The target, a phosphopantetheine-binding protein from Actinomycetes: MSVDVFAFLVDALKSMNYDTSSVTRETALGANGLELESLAVAEVSIQVEDAYGVRFDEDEAERLAMMTVGDLADEITARMGQK

The starting antibody Fv: VH: EVQLVESGGGLVQPGGSLRLSCAASGFIFIIHEMNWVRQAPGKGLEWVGEIERRSRTYTTHYAESVKGRFTISRDDSKNSLYLQMNSLKTEDTAVYYCARGKIRALFIPPEFLSSAPWGQGTTVTVSS VL: DIVMTQTPLSLSVTPGQPASISCKSSQSLLSKYGYNKLNWVLQKPGQSPQRLIYEASRRDSGVPDRFSGSGSGTDFTLKISRVEAEDVGVYYCMQSLEPWTFGQGTKLEIK

The two are predicted to dock like this:
Amino acid sequence: MSVDVFAFLVDALKSMNYDTSSVTRETALGANGLELESLAVAEVSIQVEDAYGVRFDEDEAERLAMMTVGDLADEITARMGQK
Amino acid sequence: EVQLVESGGGLVQPGGSLRLSCAASGFIFIIHEMNWVRQAPGKGLEWVGEIERRSRTYTTHYAESVKGRFTISRDDSKNSLYLQMNSLKTEDTAVYYCARGKIRALFIPPEFLSSAPWGQGTTVTVSS
Amino acid sequence: DIVMTQTPLSLSVTPGQPASISCKSSQSLLSKYGYNKLNWVLQKPGQSPQRLIYEASRRDSGVPDRFSGSGSGTDFTLKISRVEAEDVGVYYCMQSLEPWTFGQGTKLEIK
Repeated sequence: MSVDVFAFLVDALKSMNYDTSSVTRETALGANGLELESLAVAEVSIQVEDAYGVRFDEDEAERLAMMTVGDLADEITARMGQK
Repeated sequence: EVQLVESGGGLVQPGGSLRLSCAASGFIFIIHEMNWVRQAPGKGLEWVGEIERRSRTYTTHYAESVKGRFTISRDDSKNSLYLQMNSLKTEDTAVYYCARGKIRALFIPPEFLSSAPWGQGTTVTVSS
Repeated sequence: DIVMTQTPLSLSVTPGQPASISCKSSQSLLSKYGYNKLNWVLQKPGQSPQRLIYEASRRDSGVPDRFSGSGSGTDFTLKISRVEAEDVGVYYCMQSLEPWTFGQGTKLEIK
């Protein structure tokens, strides 16, 4: 059964009181999009690790900062099989 | 603004125990791995161990010289890092520093990478 | 463990002159994402360590541009274009690809 990582990310943002009504797969994570507060970044990262066992390295920071929510969901999905 | 403050150092006899603390402020503690590093008098820097960022498991790693005797823990609700030192030896005499390690987050503002604070250190003396 | 070897172990420099410190690692510090996990740390007399350079060549915030790092893989260099009195101290290279290991240190003194 497939896990909908995009829906998980939207739910995580919603649980932190972000307005997700306009969030799509094309929504940017960084300055030109959601512009998440540092605490939200930390909490989403922890929720992803807890749910999927996926961790990102600090060397990926620049690449990840350029992603959309959809790109991030695809990246998490791809890594779930690698462990 | 970003600060790490070590405490708990002191004089202890061989075989004794001591618990060091590191209080963090001015940054998001829960996304950082944290490290302990020590420096014996007149010597260079030696890595002691690390603990992963906030997680269910809090995986730790230790230098061979301290493995089995030292335990690293953290309390993310208090932004605090700890080093429990048991079975102390005279060669454990050093200034102990806590230092912020790599960031573990899904996306990281670039400015988070350009700062790597160390604490001021706390001195542990193990006298025979 | 990744062994870090620094040369020279001490360096005496006339103010205003350049200085250069070499660091060699026993294995490549290049991460799978293409970043060299080599750091330069300065410990001034009576002070705690402070990082100067990360990823081999990137300066930390507030570090003067007279400090520059270069190199890749196993061979790295820290250069100070014009040494100033406040630059005295011990310089360590440190790898952060794995659990941290440090070079022996290079003591910089003013002549």

The site pairs a largely hydrophobic surface, around target V41, A42 and F56, with acidic patches at E49–D50 and D57–E62. Binder residues carry VH or VL, unmarked residues are the target's, and each chain is numbered sequentially. Every structure and binding outcome here is computed, not measured. Each candidate is compared with its parent, the best design so far.

Problem: VH I103 makes a backbone hydrogen bond to E58, VH L106 nestles against V44, F56 and L72, and VL Y35 bonds to E62. What does VH I103N/L106V with VL Y35W do?

Solution: It underperforms badly in silico, with no reliable pose. Shortening the leucine may loosen the hydrophobic fit.

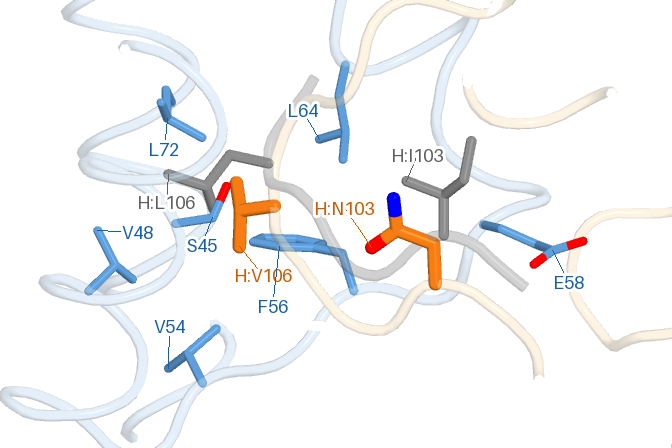
VH I103N/L106V near F56, E58 and L72, with old side chains gray, new ones orange and target residues blue. Here and below, any dashes link polar atoms that lie close in one sampled model; the description keeps to bonds found in a majority of the models.

Problem: VH A105 grazes V41, VH L106 lies among hydrophobic residues, and VL Y33 hydrogen-bonds to E60. How does VH A105L/L106D with VL Y33W fare?

Solution: It comes out far behind in the prediction. No trustworthy complex emerges, but burying aspartate among nonpolar groups is a plausible cost.

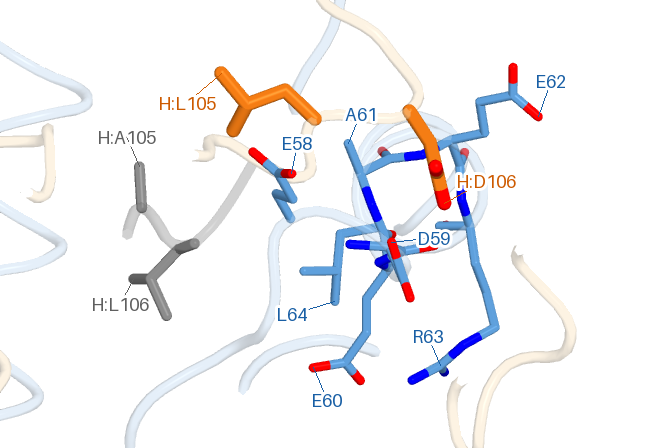
VH A105L/L106D laid onto the parent's pose, near E58, A61 and L64.

Problem: VH R104 only brushes S45, F56 and D57, while VL Y35 contacts D59 and E62. What follows from VH R104Y with VL Y35V?

Solution: The pair is predicted to strengthen binding and is carried forward. VH Y104 rests against R55, and VL V35 still touches D59 without bonding to E62. Tyrosine may suit the positive R55 better than another arginine does.

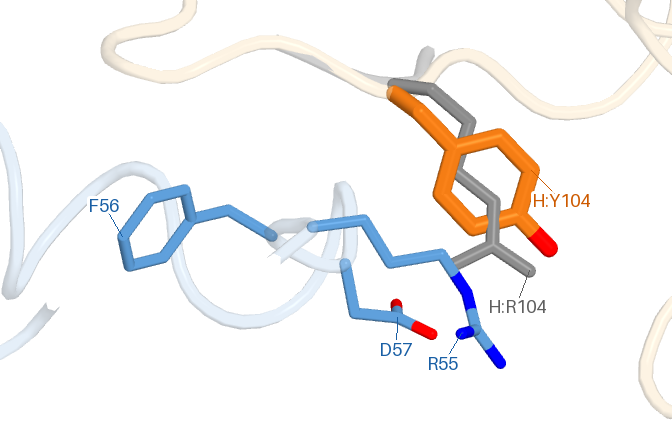
VH R104Y beside R55, F56 and D57.

Problem: VH S55 hydrogen-bonds to E49, VH R56 lies against R55, and VL K37 forms salt bridges with E58 and D59. What about VH S55A/R56G with VL K37R?

Solution: This candidate comes out ahead in the prediction and becomes the parent. VH A55 and VH G56 bond through their backbones to E49 and D50, and VL R37 keeps the bridges. Removing a positive charge beside R55 may help, although VH R54 now approaches it.

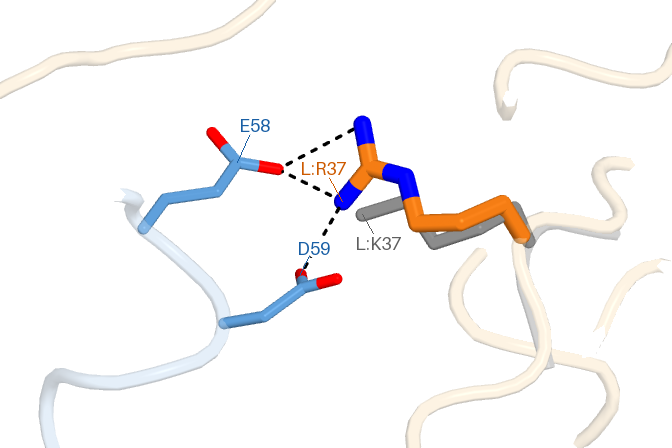
VL K37R beside E58 and D59.

Problem: The backbones of VH A55 and VH A105 bond to E49 and F56, and VL Y33 bonds to E60. How does VH A55R/A105E with VL Y33F compare?

Solution: Predicted binding weakens sharply. VH R55 nears the like-charged K83, VH E105 puts a charge against V41, and VL F33 lacks the hydroxyl for E60. Any of these could contribute.

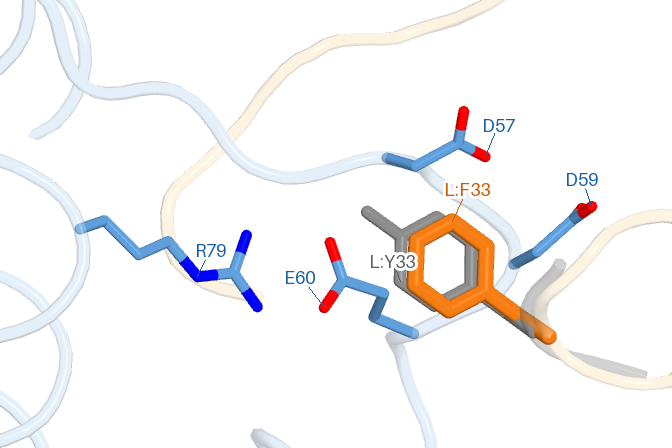
VL Y33F near D57, D59 and E60.

Problem: VH A105 pairs with the backbone of F56, and VL R37 bridges to E58 and D59. What happens with VH A105W and VL R37N?

Solution: The candidate underperforms in silico. VH W105 trades its backbone bond for contact with S38 and V41, while VL N37 only hydrogen-bonds to D59. Lost charge pairing is a likely cost.

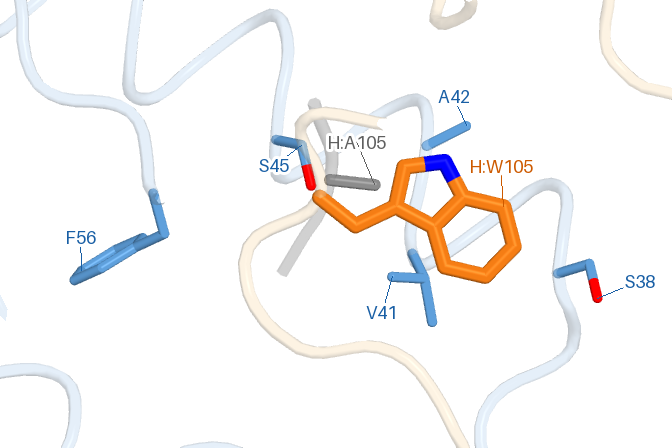
VH A105W near S38, V41 and F56.

Problem: VH K102 forms a salt bridge with D57, VH A105 bonds to F56, and VH L106 touches F56 and L72. Where does VH K102H/A105Q/L106N land?

Solution: Far behind in the prediction, and without a dependable pose. Weaker attraction to D57 and an amide in the leucine's nonpolar seat are both possible causes.

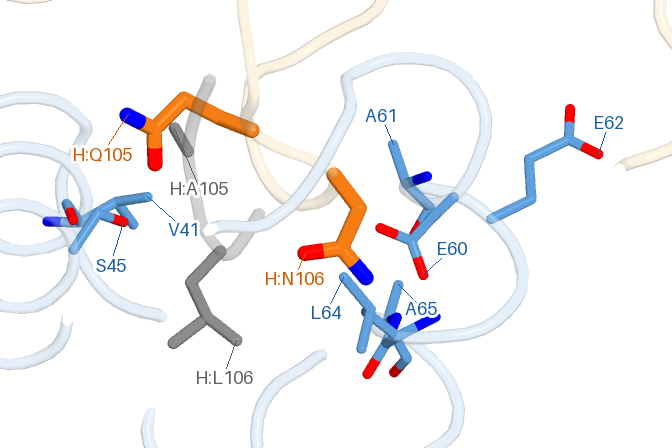
VH A105Q/L106N overlaid on the parent's pose, near V41, S45 and L64.

Problem: VH I31 leans on A42 and I46, VH E33 has no lasting contact, and VH A105 bonds to F56. What does VH I31V/E33K/A105M bring?

Solution: It outperforms the parent in silico and replaces it. VH V31 keeps the same partners, and VH M105 gives up the backbone bond to lie across S38, V41 and A42. Flexible, nonpolar methionine may fit this helix well. VH K33 makes no steady contact, though its charge could complement the acidic target.

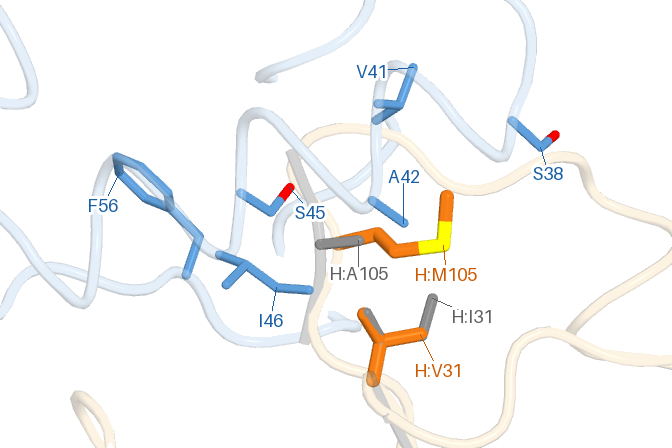
VH I31V/A105M near S38, V41, A42 and I46.

Problem: VH Y104 touches R55, VH F107 sits among L29, V41, L64 and A65, and VL R37 pairs with E58 and D59. What is the effect of VH Y104D/F107M with VL R37A?

Solution: Binding is predicted to weaken greatly, and the pose is uncertain. Losing aromatic packing and a positive charge while adding an acid probably suits this surface poorly.

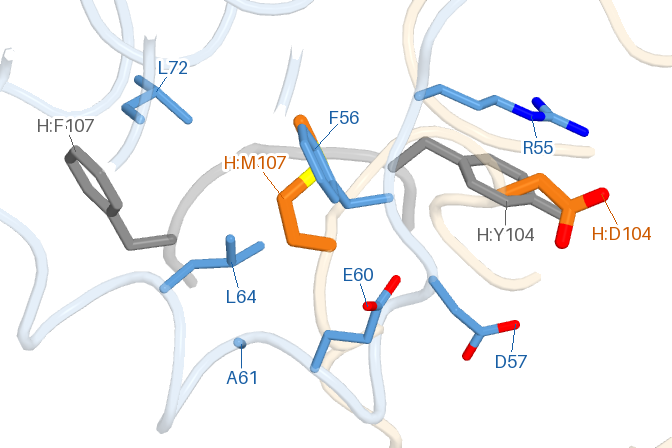
VH Y104D/F107M placed on the parent's pose, near R55, D57 and L64.

Problem: VH A55 contacts E49, while VH P109 and VL R58 merely skim S38 and E62. How does VH A55V/P109L with VL R58Y do?

Solution: It comes out behind in the prediction. VH V55 retains E49 and VH L109 settles on S38, but VL Y58 finds no partner and VH F107 loses L29. These contacts offer no clear explanation.

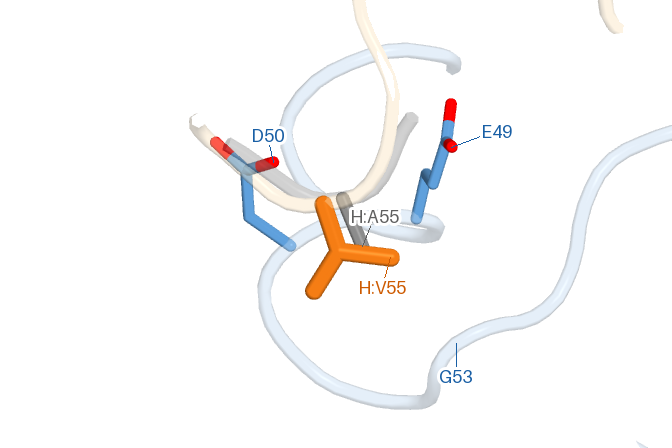
VH A55V near E49, D50 and G53.

Problem: VH G56 bonds to D50, VH L106 touches V44, S45, F56 and L72, and VH F107 reaches V41 and L64. What comes of VH G56N/L106T/F107Y?

Solution: The prediction is about level, so the parent stays. VH T106 keeps F56 and L72 and adds a hydrogen bond to S45. This may offset VH N56 losing D50 and VH Y107 exchanging V41 and L64 for G30.

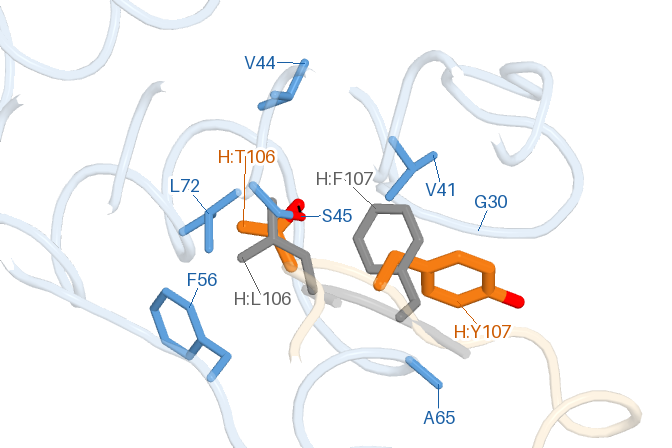
VH L106T/F107Y near G30, S45, F56 and L72.

Problem: VH F107 occupies the patch around L29 and L64, and VL R37 pairs with E58 and D59. What if VH F107S joins VL R37N?

Solution: The candidate underperforms by a wide margin in silico. The pose shifts, with VH S107 bonding to D59 and VL N37 losing steady contact. Removing both the ring and the charge probably unseats the binder.

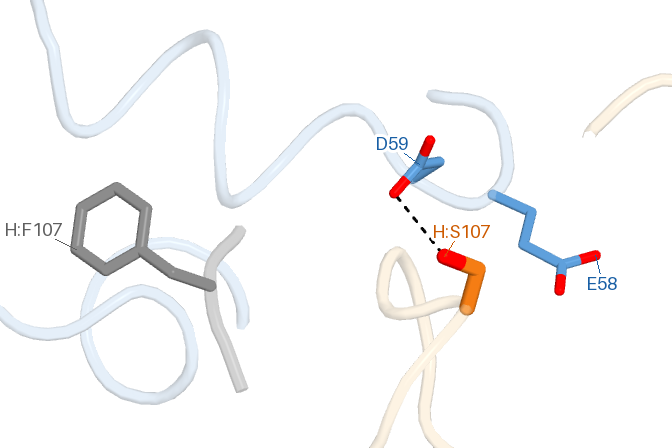
VH F107S near E58 and D59, with the parent laid onto the new pose.

Problem: VH V31 touches A42 and I46, VH R53 bridges to D50, and VL Y33 covers D57, D59 and E60. How does VH V31W/R53K with VL Y33R turn out?

Solution: It falls far behind in the prediction, with no convincing pose. Tryptophan may crowd the helix, and arginine may not replace tyrosine's packing, even among acids.

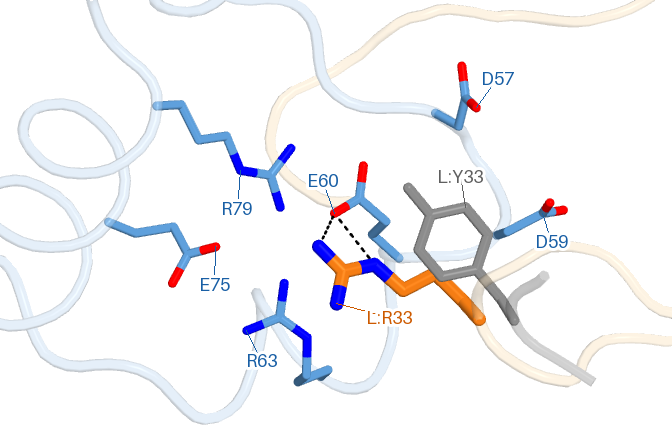
VL Y33R near D57, D59, E60 and R63.

Problem: VH I28 lies on S38, L39 and A42, VH V31 meets A42 and I46, and VH P109 grazes S38. What does VH I28M/V31A/P109N change?

Solution: It is predicted to weaken binding. VH M28 retains only A42, VH A31 scarcely reaches it, and VH N109 has no stable partner. Thinner coverage of the helix is the likely reason.

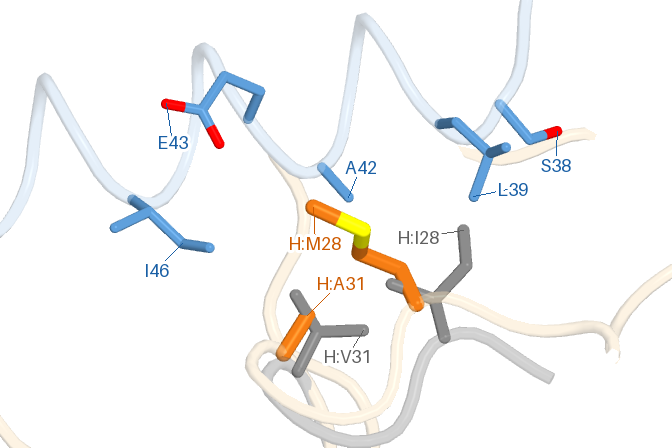
VH I28M/V31A near S38, L39, A42 and I46.

Problem: VH V31 contacts A42 and I46, VH A55 touches E49, and VH M105 spans S38, V41 and A42. What happens when VH V31I/A55S/M105A restores their starting residues?

Solution: The reversion underperforms in silico. VH I31 keeps the same partners and VH S55 keeps the backbone bond to E49. VH A105 regains its bond to F56 but loses the helix packing, which may matter more.

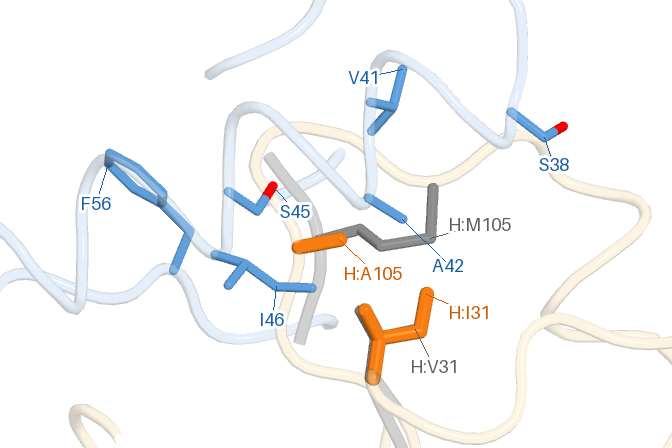
VH V31I/M105A near S38, V41, A42 and F56.

The best design carries VH I31V/E33K/S55A/R56G/R104Y/A105M and VL Y35V/K37R, and comes out far ahead of the start in the prediction. Its sequence: VH: EVQLVESGGGLVQPGGSLRLSCAASGFIFIVHKMNWVRQAPGKGLEWVGEIERRAGTYTTHYAESVKGRFTISRDDSKNSLYLQMNSLKTEDTAVYYCARGKIYMLFIPPEFLSSAPWGQGTTVTVSS VL: DIVMTQTPLSLSVTPGQPASISCKSSQSLLSKYGVNRLNWVLQKPGQSPQRLIYEASRRDSGVPDRFSGSGSGTDFTLKISRVEAEDVGVYYCMQSLEPWTFGQGTKLEIK

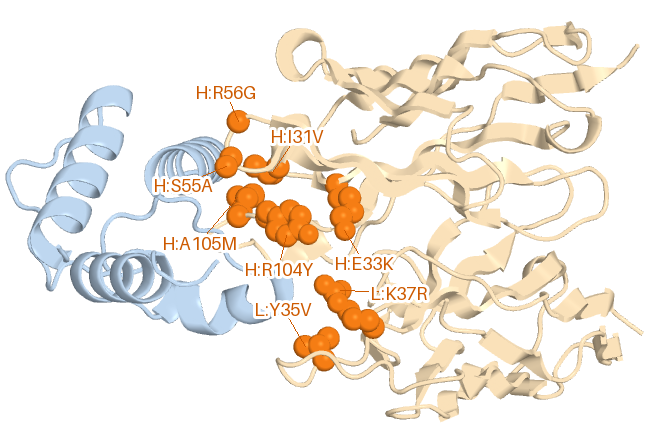
The final complex, with the target pale blue, the binder pale orange and side chains that differ from the start as orange spheres.

The predictions favor a hydrophobic CDR-H3: methionine at VH 105 against V41 and A42, leucine at VH 106 against F56 and L72, and an aromatic ring at VH 107 near L29. Threonine and tyrosine at those last two positions are tolerated in one combination. Branched nonpolar residues at VH 28 and VH 31 cover the helix from S38 to I46.

Around this core, the favored design places tyrosine at VH 104 beside R55 and small residues at VH 55 and VH 56. Positive side chains at VH 53, VH 54, VH 102 and VL 37 meet the target's acids, and VL Y33 bonds to E60.

Predicted binding suffers in candidates that put acids at VH 104–106, remove the ring at VH 107 or the charge at VL 37, replace VL Y33, or make VH 31 very small or very large. Because the mutations come in groups, each single-position preference remains an inference.